Side-chain changes in a minibinder against a phage tail assembly protein

The starting design was a 78-residue minibinder that laid a helix and several strands against its target, a phage tail assembly protein from Chloroflexota.

Target sequence: MQTEFEFILPRGFVDEVGVVQQRGRMRLATALDEITAVNHPTVQTNPAYLPILLLSRVITQLGTISPLLPRHLENLFAADMSYLQDLYLRLNSGDAIHMQTICPHCTHQFILQVAPLGN

Starting design: SLEIRLTLEDVLDGVKIKVELVLTAVEGGMARATIKVTATRPSGTRDVKEVEVEFDHHSLPLVVSFAIRKAVAELLAQ

The two are predicted to dock like this:
Amino acid sequence: MQTEFEFILPRGFVDEVGVVQQRGRMRLATALDEITAVNHPTVQTNPAYLPILLLSRVITQLGTISPLLPRHLENLFAADMSYLQDLYLRLNSGDAIHMQTICPHCTHQFILQVAPLGN
Amino acid sequence: SLEIRLTLEDVLDGVKIKVELVLTAVEGGMARATIKVTATRPSGTRDVKEVEVEFDHHSLPLVVSFAIRKAVAELLAQ
């Protein structure tokens, strides 16, 4: 069973030596990853931080960054963060129940996972 | 400001689940999700959970997905 997947960021970021980095790897999330991120005190007071914490746990490679820290995800372009959230949901949803929706600000279409069971 | 209204109905573990979602654009690039989940059991018993969350709209997919999943899981556990 494949548990880790390569990805290419739509925009990428410029590393310490001026090179644009776009490649990375994401592993499948475990129940612990999701519980830990959701229950984190920062997410309890600021729900918008959930993608940062959750993605920082499951992204195993992001360009040449080592070690990967939440602040590195904070610095990504919005298009790359949207891409990574969509990738996470696609990899971890299996046959779960989904809704398709539109962002009320930018009309970007995306999926929402609405059931915890269905993988 | 744009308002998106969605409804989904399905069955989980013999329980009928209805999810009603309203997404609203708010000032400063913020969005609000109003989530109402209704669980109807075979006995006819109905339970409702309502949740409201505000977030930066760039965080929408994971924030809203996890909020809905939490509400559904809580109703199923009752």
């Amino acid at each position: 069973m494949q548990t880790e997947f390569e990805f290419i960021l739509p925009r990428g970021f410029v590393d310490e030596v001026g090179v644009v980095q776009q490649r990375g790897r994401m592993r499948l999330a475990t129940a612990l990853d999701e519980i830990t991120a959701v229950n984190h005190p920062t997410v309890q007071t600021n729900p918008a931080y959930l993608p940062i914490l959750l993605l920082s746990r499951v992204i195993t490679q992001l360009g040449t960054i080592s070690p990967l820290l939440p602040r590195h995800l904070e610095n990504l372009f919005a298009a790359d963060m949207s891409y990574l959230q969509d990738l996470y949901l696609r990899l971890n949803s299996g046959d779960a129940i989904h809704m398709q929706t539109i962002c009320p600000h930018c009309t970007h279409q995306f999926i929402l996972q609405v059931a915890p069971l269905g993988n | 400001s744009l308002e998106i209204r969605l409804t989904l109905e399905d069955v989980l573990d013999g329980v009928k689940i209805k999810v009603e979602l309203v997404l609203t654009a708010v000032e400063g690039g913020m969005a609000r999700a109003t989530i109402k989940v209704t669980a109807t059991r075979p006995s006819g018993t109905r339970d409702v959970k309502e949740v409201e969350v505000e977030f930066d709209h760039h965080s929408l997919p994971l924030v809203v997905s996890f909020a809905i999943r939490k509400a559904v899981a809580e109703l199923l556990a009752q």

No experiment stands behind these structures or binding outcomes; all are computed predictions.

The binder's helix set Leu62 among target Pro51, Leu54, Gln85, Tyr88 and Leu89, with binder Phe66 alongside and binder Arg69 in a salt bridge with target Glu34. Its first two strands covered the target's stretch from Ile97 to His105. Each design below was made from the running best, initially the starting design, and compared with it.

1. With L6S, the binder was predicted to bind the target more tightly. In the binder's first strand, leucine had rested against target Met99 and Thr101, whereas serine formed a hydrogen bond to Thr101. Binder Leu12 lost touch with target Ala115. A small hydroxyl side chain probably suited the polar threonine better than a hydrocarbon did. This design became the running best.

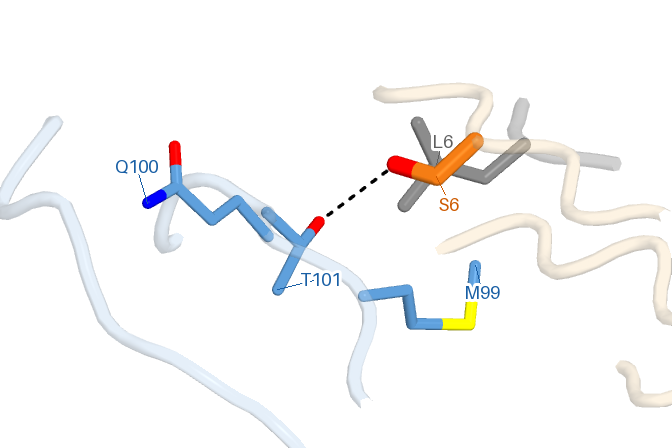
L6S with target Met99, Gln100 and Thr101, showing the old side chain in gray, the new one in orange and target residues in blue. Each close-up shows one of several predicted models, with close polar atoms joined by dashes; the description keeps to bonds found in a majority of the models.

2. Put simply, L62N made the modelled binder stick far less tightly. This helix leucine had touched target Pro51, Leu54, Gln85, Tyr88 and Leu89. The asparagine version could not be placed reliably, so its contacts were unknown, but a polar amide was probably a poor match for that largely hydrophobic pocket. Leucine stayed.

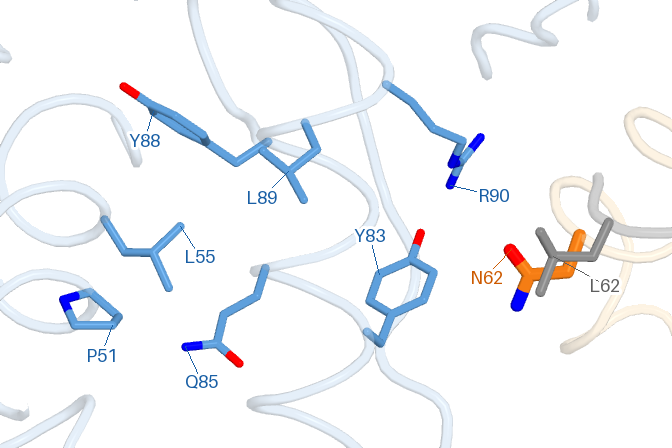
L62N among target residues including Pro51, Leu55, Gln85, Tyr88 and Leu89.

3. A note on S59L: it improved predicted affinity. Near the start of the binder's helix, serine had touched target Ala48 and Pro51 and hydrogen-bonded to the Ala48 backbone. Leucine gave up that bond and lay against target Pro51 and Met81, while binder Leu62 gained target Leu55. The added nonpolar contact apparently outweighed the lost bond. The running best now carried L6S+S59L.

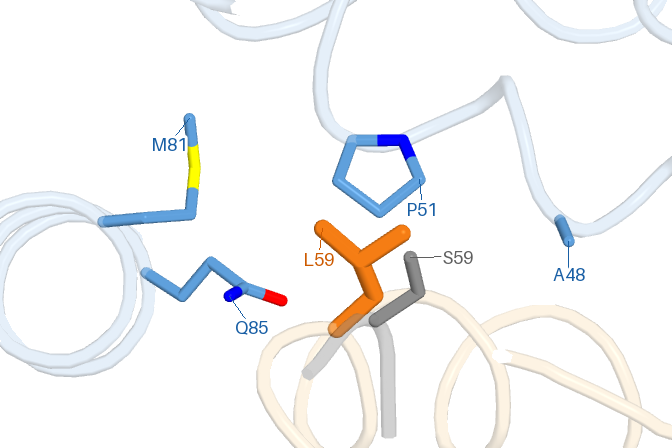
S59L beside target Ala48, Pro51, Met81 and Gln85.

4. When A31S was made, computed binding went down. Alanine in the binder's third strand had only grazed target Pro104 and His105. Serine hydrogen-bonded to His105, but binder Val26 lost its backbone bond to that histidine, and binder Leu62 lost target Leu54. The new bond may have competed with a more useful one. The mutation was dropped.

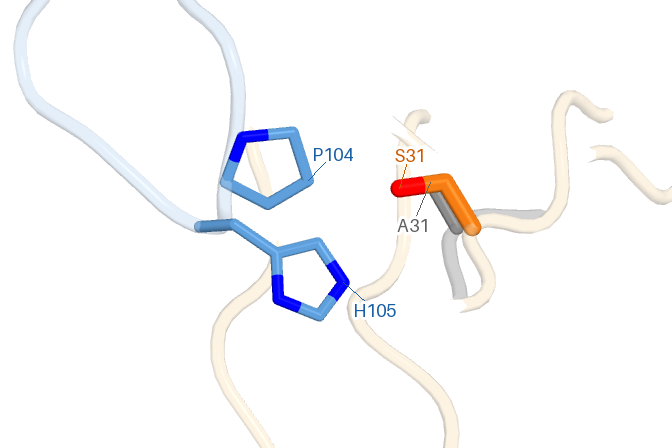
A31S beside target Pro104 and His105.

5. With F66M, the binder appeared in the prediction to bind less tightly. The phenylalanine on the binder's helix had spanned target Glu34, Val38, Leu50, Leu54 and Tyr88; methionine reached only Glu34 and Leu50. Binder Phe55 gained target Ala48, while binder Leu62 lost target Leu54. A slim, flexible chain seemed unable to cover the surface as the broad ring had. Phenylalanine was retained.

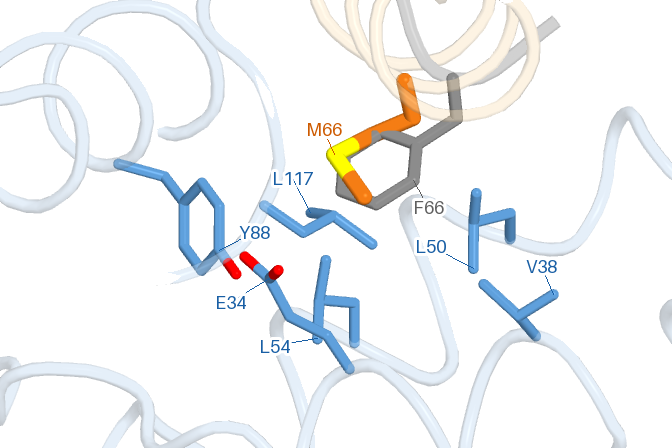
F66M among target residues including Glu34, Val38, Leu50, Leu54 and Tyr88.

6. In short, S65K loosened the binder's predicted hold. This helix serine had hydrogen-bonded to the backbone of target Gln113. Lysine touched target Leu89 and Gln113 without that bond. Some contacts formed along the binder's strands, but binder Arg69 lost its hydrogen bond to Gln113, and binder Leu62 lost target Leu54 and Leu55. The longer chain may have unseated the helix. Serine stayed.

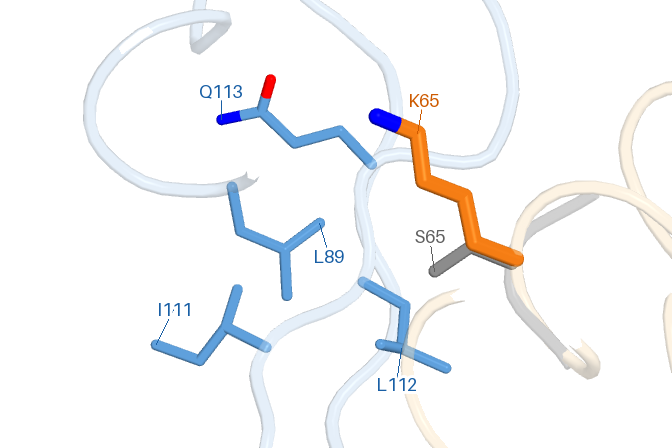
S65K beside target Leu89, Ile111, Leu112 and Gln113.

7. As for E54R+F55V, the pair greatly improved predicted affinity. In the binder's fourth strand, Glu54 and Phe55 had both only brushed target Ala48. Val55 settled against it, while Arg54 made no lasting target contact. Binder His57 gained target Cys106 and binder Arg69 gained target Ala115, though binder Leu60 and Val63 lost target Cys103 and Ala48, respectively. Valine's compact, strand-favoring shape or the charge reversal could have helped, but neither was tested alone. Both joined the running best.

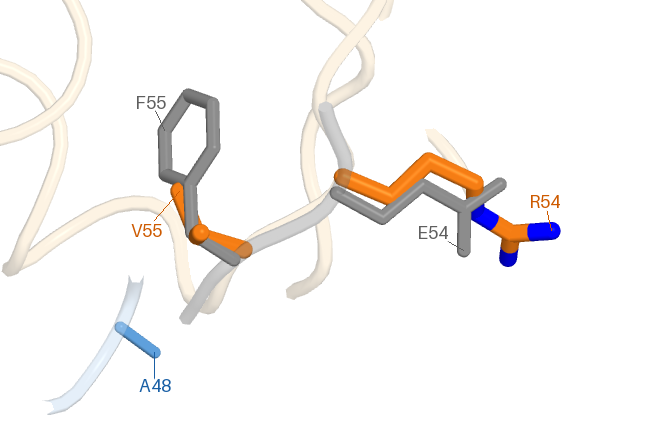
E54R+F55V near target Ala48.

8. When I4E was made, computed binding stayed about level. Isoleucine in the binder's first strand had touched target Ile102 and Pro104. Glutamate kept only Ile102, and binder Leu2 also let go of Pro104. This suggested that those contacts with the proline contributed little. The running best was unchanged.

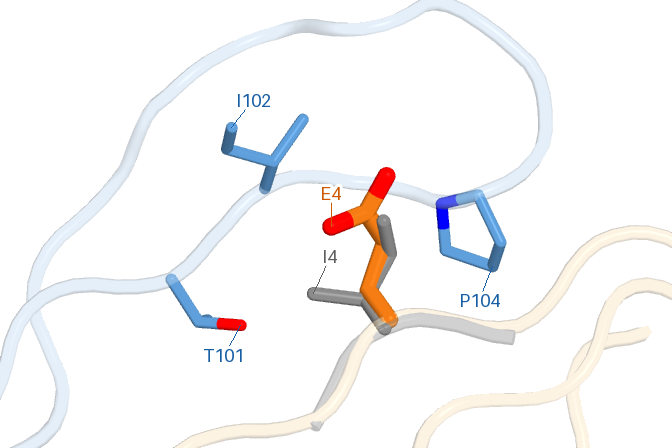
I4E beside target Thr101, Ile102 and Pro104.

9. With T7V, the binder was predicted to bind about as tightly as before. Threonine and valine alike only skimmed target Met99 from the binder's first strand. Exchanging a hydroxyl for a methyl preserved the branched shape at a position that seemed marginal to the interface. The mutation was not carried forward.

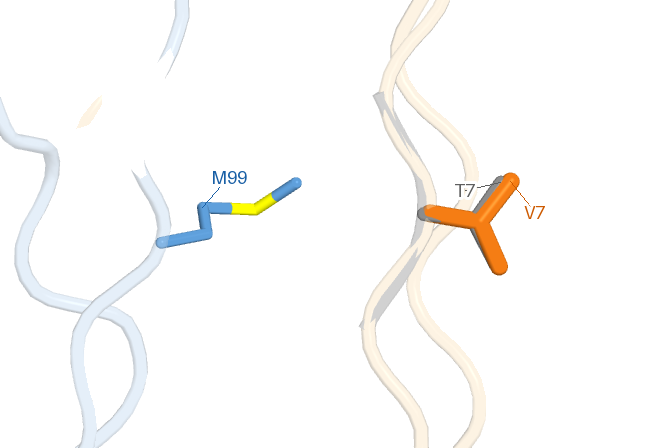
T7V near target Met99.

10. Put simply, D10F+S65E made the modelled binder stick less tightly. On the binder's first strand, Phe10 kept the aspartate's contact with target Ile97 and added Ala115. On its helix, Glu65 kept the hydrogen bond to the target's Gln113 backbone and added Leu112. Binder Val53 gained target Pro47, but binder Leu8, Leu12 and His57 lost target Val114, Ile97 and Cys106, respectively. The larger side chains may have disturbed the surrounding fit, though their effects could not be separated. Neither was kept.

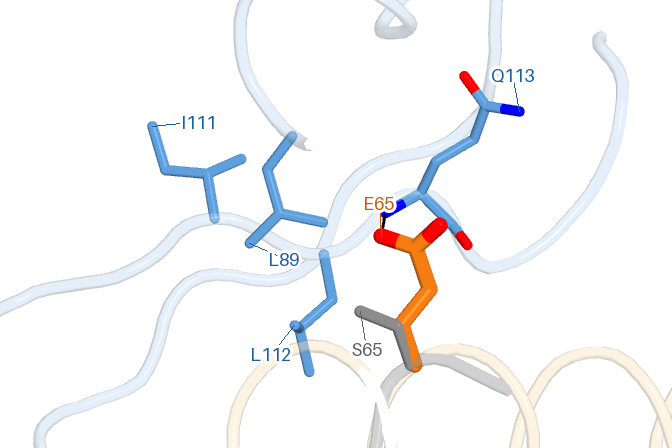
S65E beside target Leu89, Ile111, Leu112 and Gln113.

11. A note on L59P: it sharply weakened predicted affinity. Leucine had lain against target Ala48, Pro51 and Met81, while proline met a different patch, Cys103 and Phe110. Binder Val26 lost its backbone bond to target His105, and binder Val55 and His57 lost target Ala48 and Cys103, respectively. Proline's short reach and constrained backbone probably changed how the binder sat. Leucine remained.

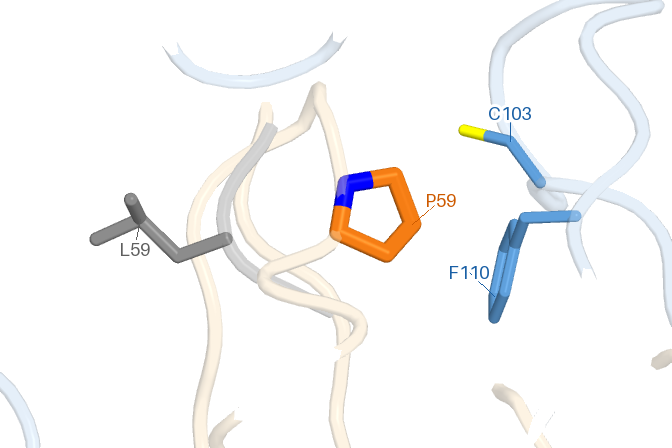
L59P with target Cys103 and Phe110, the old binder superimposed on the new pose.

12. When L21K was made, computed binding fell steeply. Leucine in the binder's second strand had rested on target Thr101. With lysine, no trustworthy arrangement of the complex emerged. Burying a charge there may have been costly to the interface or to the binder's own fold, but there were no reliable contacts to settle the matter. The mutation was discarded.

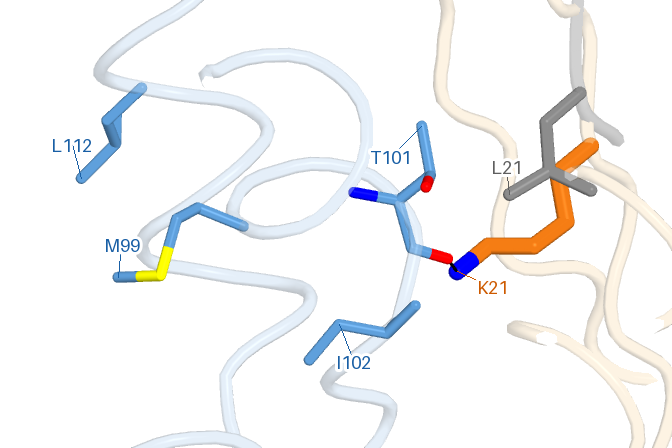
L21K near target Met99, Thr101, Ile102 and Leu112.

13. With S6F, the binder was predicted to bind far less tightly. Serine's hydrogen bond to target Thr101 gave way to contacts with target Met99, Gln100 and Thr101. Binder Ile4 lost target Ile102, and binder Leu8 and Val19 both lost Met99. The bulky ring plausibly propped the binder's strands away from the target, at its neighbors' expense. Serine was retained.

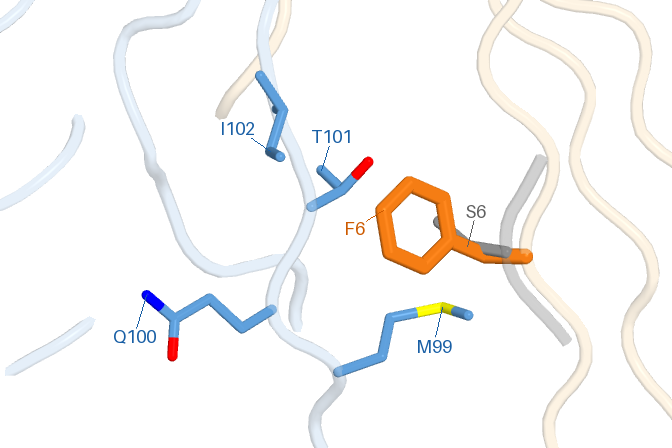
S6F beside target Met99, Gln100, Thr101 and Ile102.

14. In short, V63L loosened the binder's predicted hold. This helix valine had touched target Pro47 and Pro51. Leucine kept Pro51 but left Pro47 for target Ala48 and Leu50. Binder Val55 lost Ala48, and binder His57 lost target Cys106. Even this conservative lengthening may have intruded on space that Val55 had been using. Valine stayed.

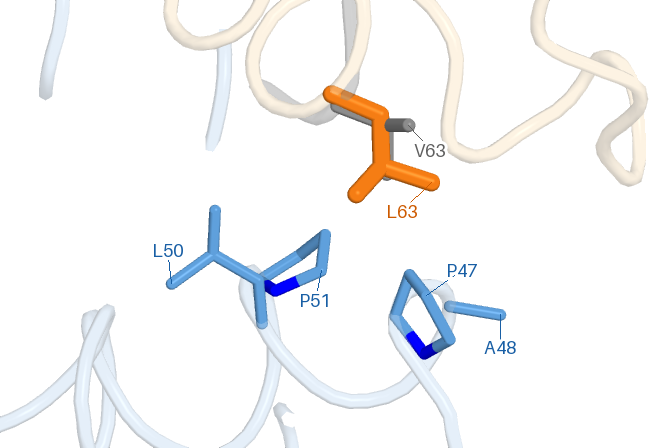
V63L among target Pro47, Ala48, Leu50 and Pro51.

15. As for S6Y, it greatly weakened predicted affinity. Tyrosine lay against target Gln100 and Thr101 but did not reproduce serine's hydrogen bond to Thr101. Taken with leucine and phenylalanine, this suggested that binder position 6 favored a small side chain with its hydroxyl close to the backbone. The running best kept serine.

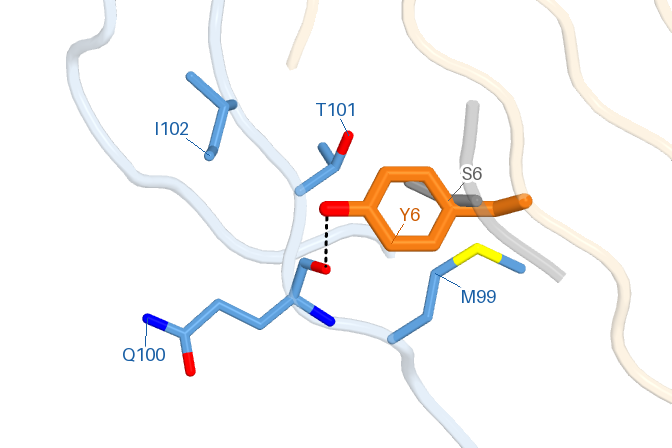
S6Y beside target Met99, Gln100, Thr101 and Ile102.

16. When S65A was made, computed binding dropped a long way. Without the hydroxyl, the bond to the target's Gln113 backbone vanished, and alanine only grazed target Leu89, Leu112 and Gln113. Binder Arg69 lost its hydrogen bond to Gln113 and its contact with target Ala115, and binder His57 lost target Cys106. New contacts at binder Val63 and Phe66 did not compensate. Serine probably helped anchor this part of the helix, and it stayed.

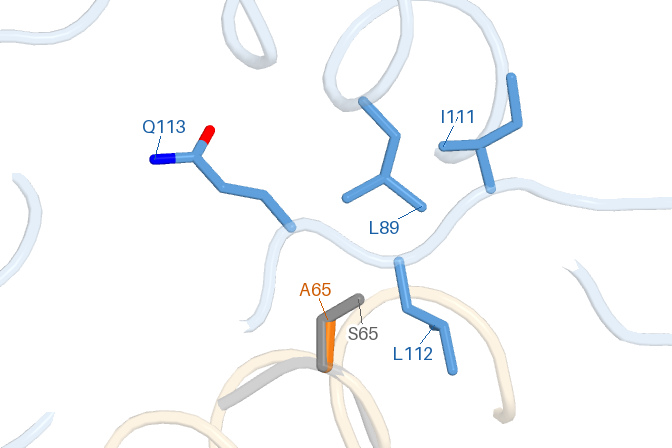
S65A beside target Leu89, Ile111, Leu112 and Gln113.

17. With H57W, the binder was expected to bind less tightly. At the start of the binder's helix, tryptophan kept histidine's contacts with target Cys103, His105 and Cys106 and added Ala78. Binder Val63 and Ser65 gained contacts too, but binder Val26 lost its backbone bond to His105. That loss may have mattered, although the contacts did not fully explain the result. Histidine remained.

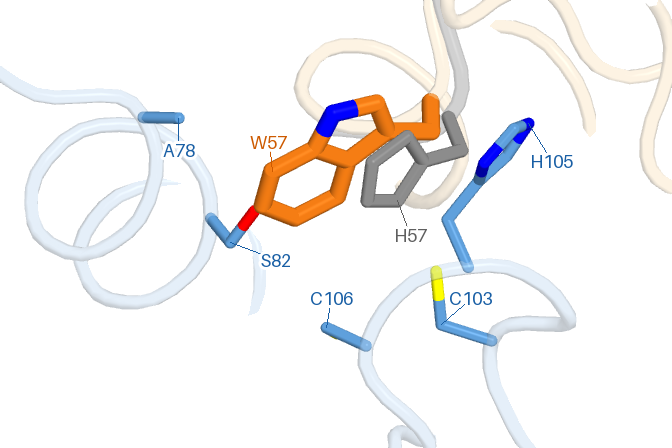
H57W among target Ala78, Ser82, Cys103, His105 and Cys106.

18. Put simply, H57S+A67E made the modelled binder stick less tightly. Binder Ser57 kept target His105 but lost Cys103 and Cys106. Further along the binder's helix, Ala67 had made no consistent target contact, and Glu67 only brushed target Pro47. The lost packing, the added charge or both could have been responsible. Neither mutation was kept.

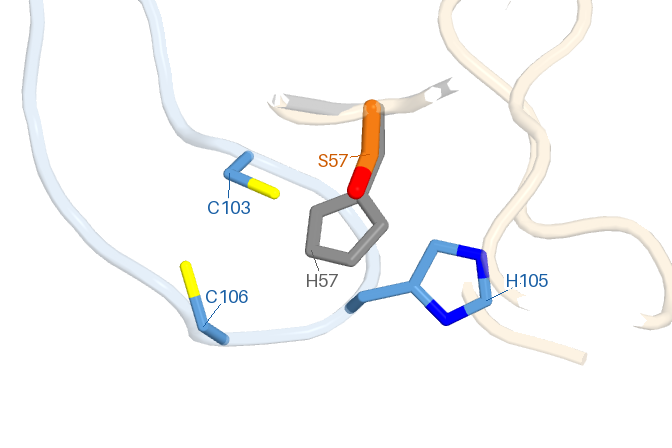
H57S beside target Cys103, His105 and Cys106.

The best design overall was design 7, carrying L6S+E54R+F55V+S59L. It was predicted to bind far more tightly than the starting design, and its interface was modelled with confidence.

Final design: SLEIRSTLEDVLDGVKIKVELVLTAVEGGMARATIKVTATRPSGTRDVKEVEVRVDHHLLPLVVSFAIRKAVAELLAQ

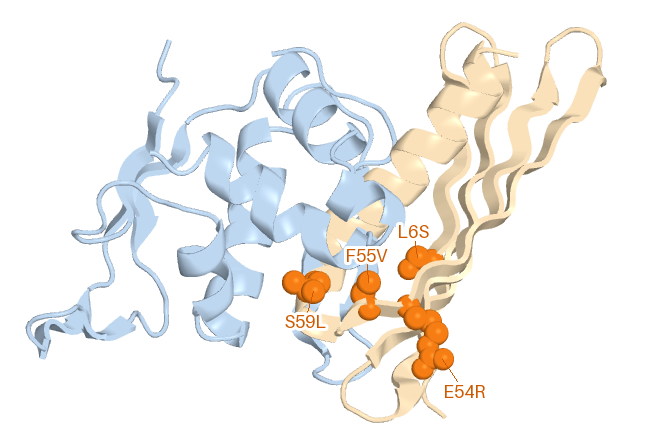
The whole final complex, with the target in pale blue, the binder in pale orange and the side chains of L6S+E54R+F55V+S59L as orange spheres.

Against this target, the predictions favored a binder helix with closely fitted hydrophobic side chains: leucine at 62 in the pocket around target Leu54 and Tyr88, phenylalanine at 66 across target Val38 and Leu50, leucine at 59 reaching target Met81, and compact valine at 63. Polar residues completed the fit, with binder Ser65 bonding to the target's Gln113 backbone, binder Arg69 pairing with target Glu34, and binder His57 lying against target Cys103, His105 and Cys106.

On the binder's strands, the predictions favored a small hydrogen-bonding residue at 6 and a nonpolar one at 21, both facing target Thr101, along with an intact backbone bond from binder Val26 to target His105. Binder Arg54 and Val55 were favored as a pair, while positions 4 and 7 tolerated the mutations tried.

The predictions argued against aromatic bulk at binder positions 6 and 57, proline at 59, a polar or charged replacement for the leucines at 21 and 62, and either removing the hydroxyl or lengthening the side chain at 65. Above all, they favored judging a new contact together with the contacts it displaced.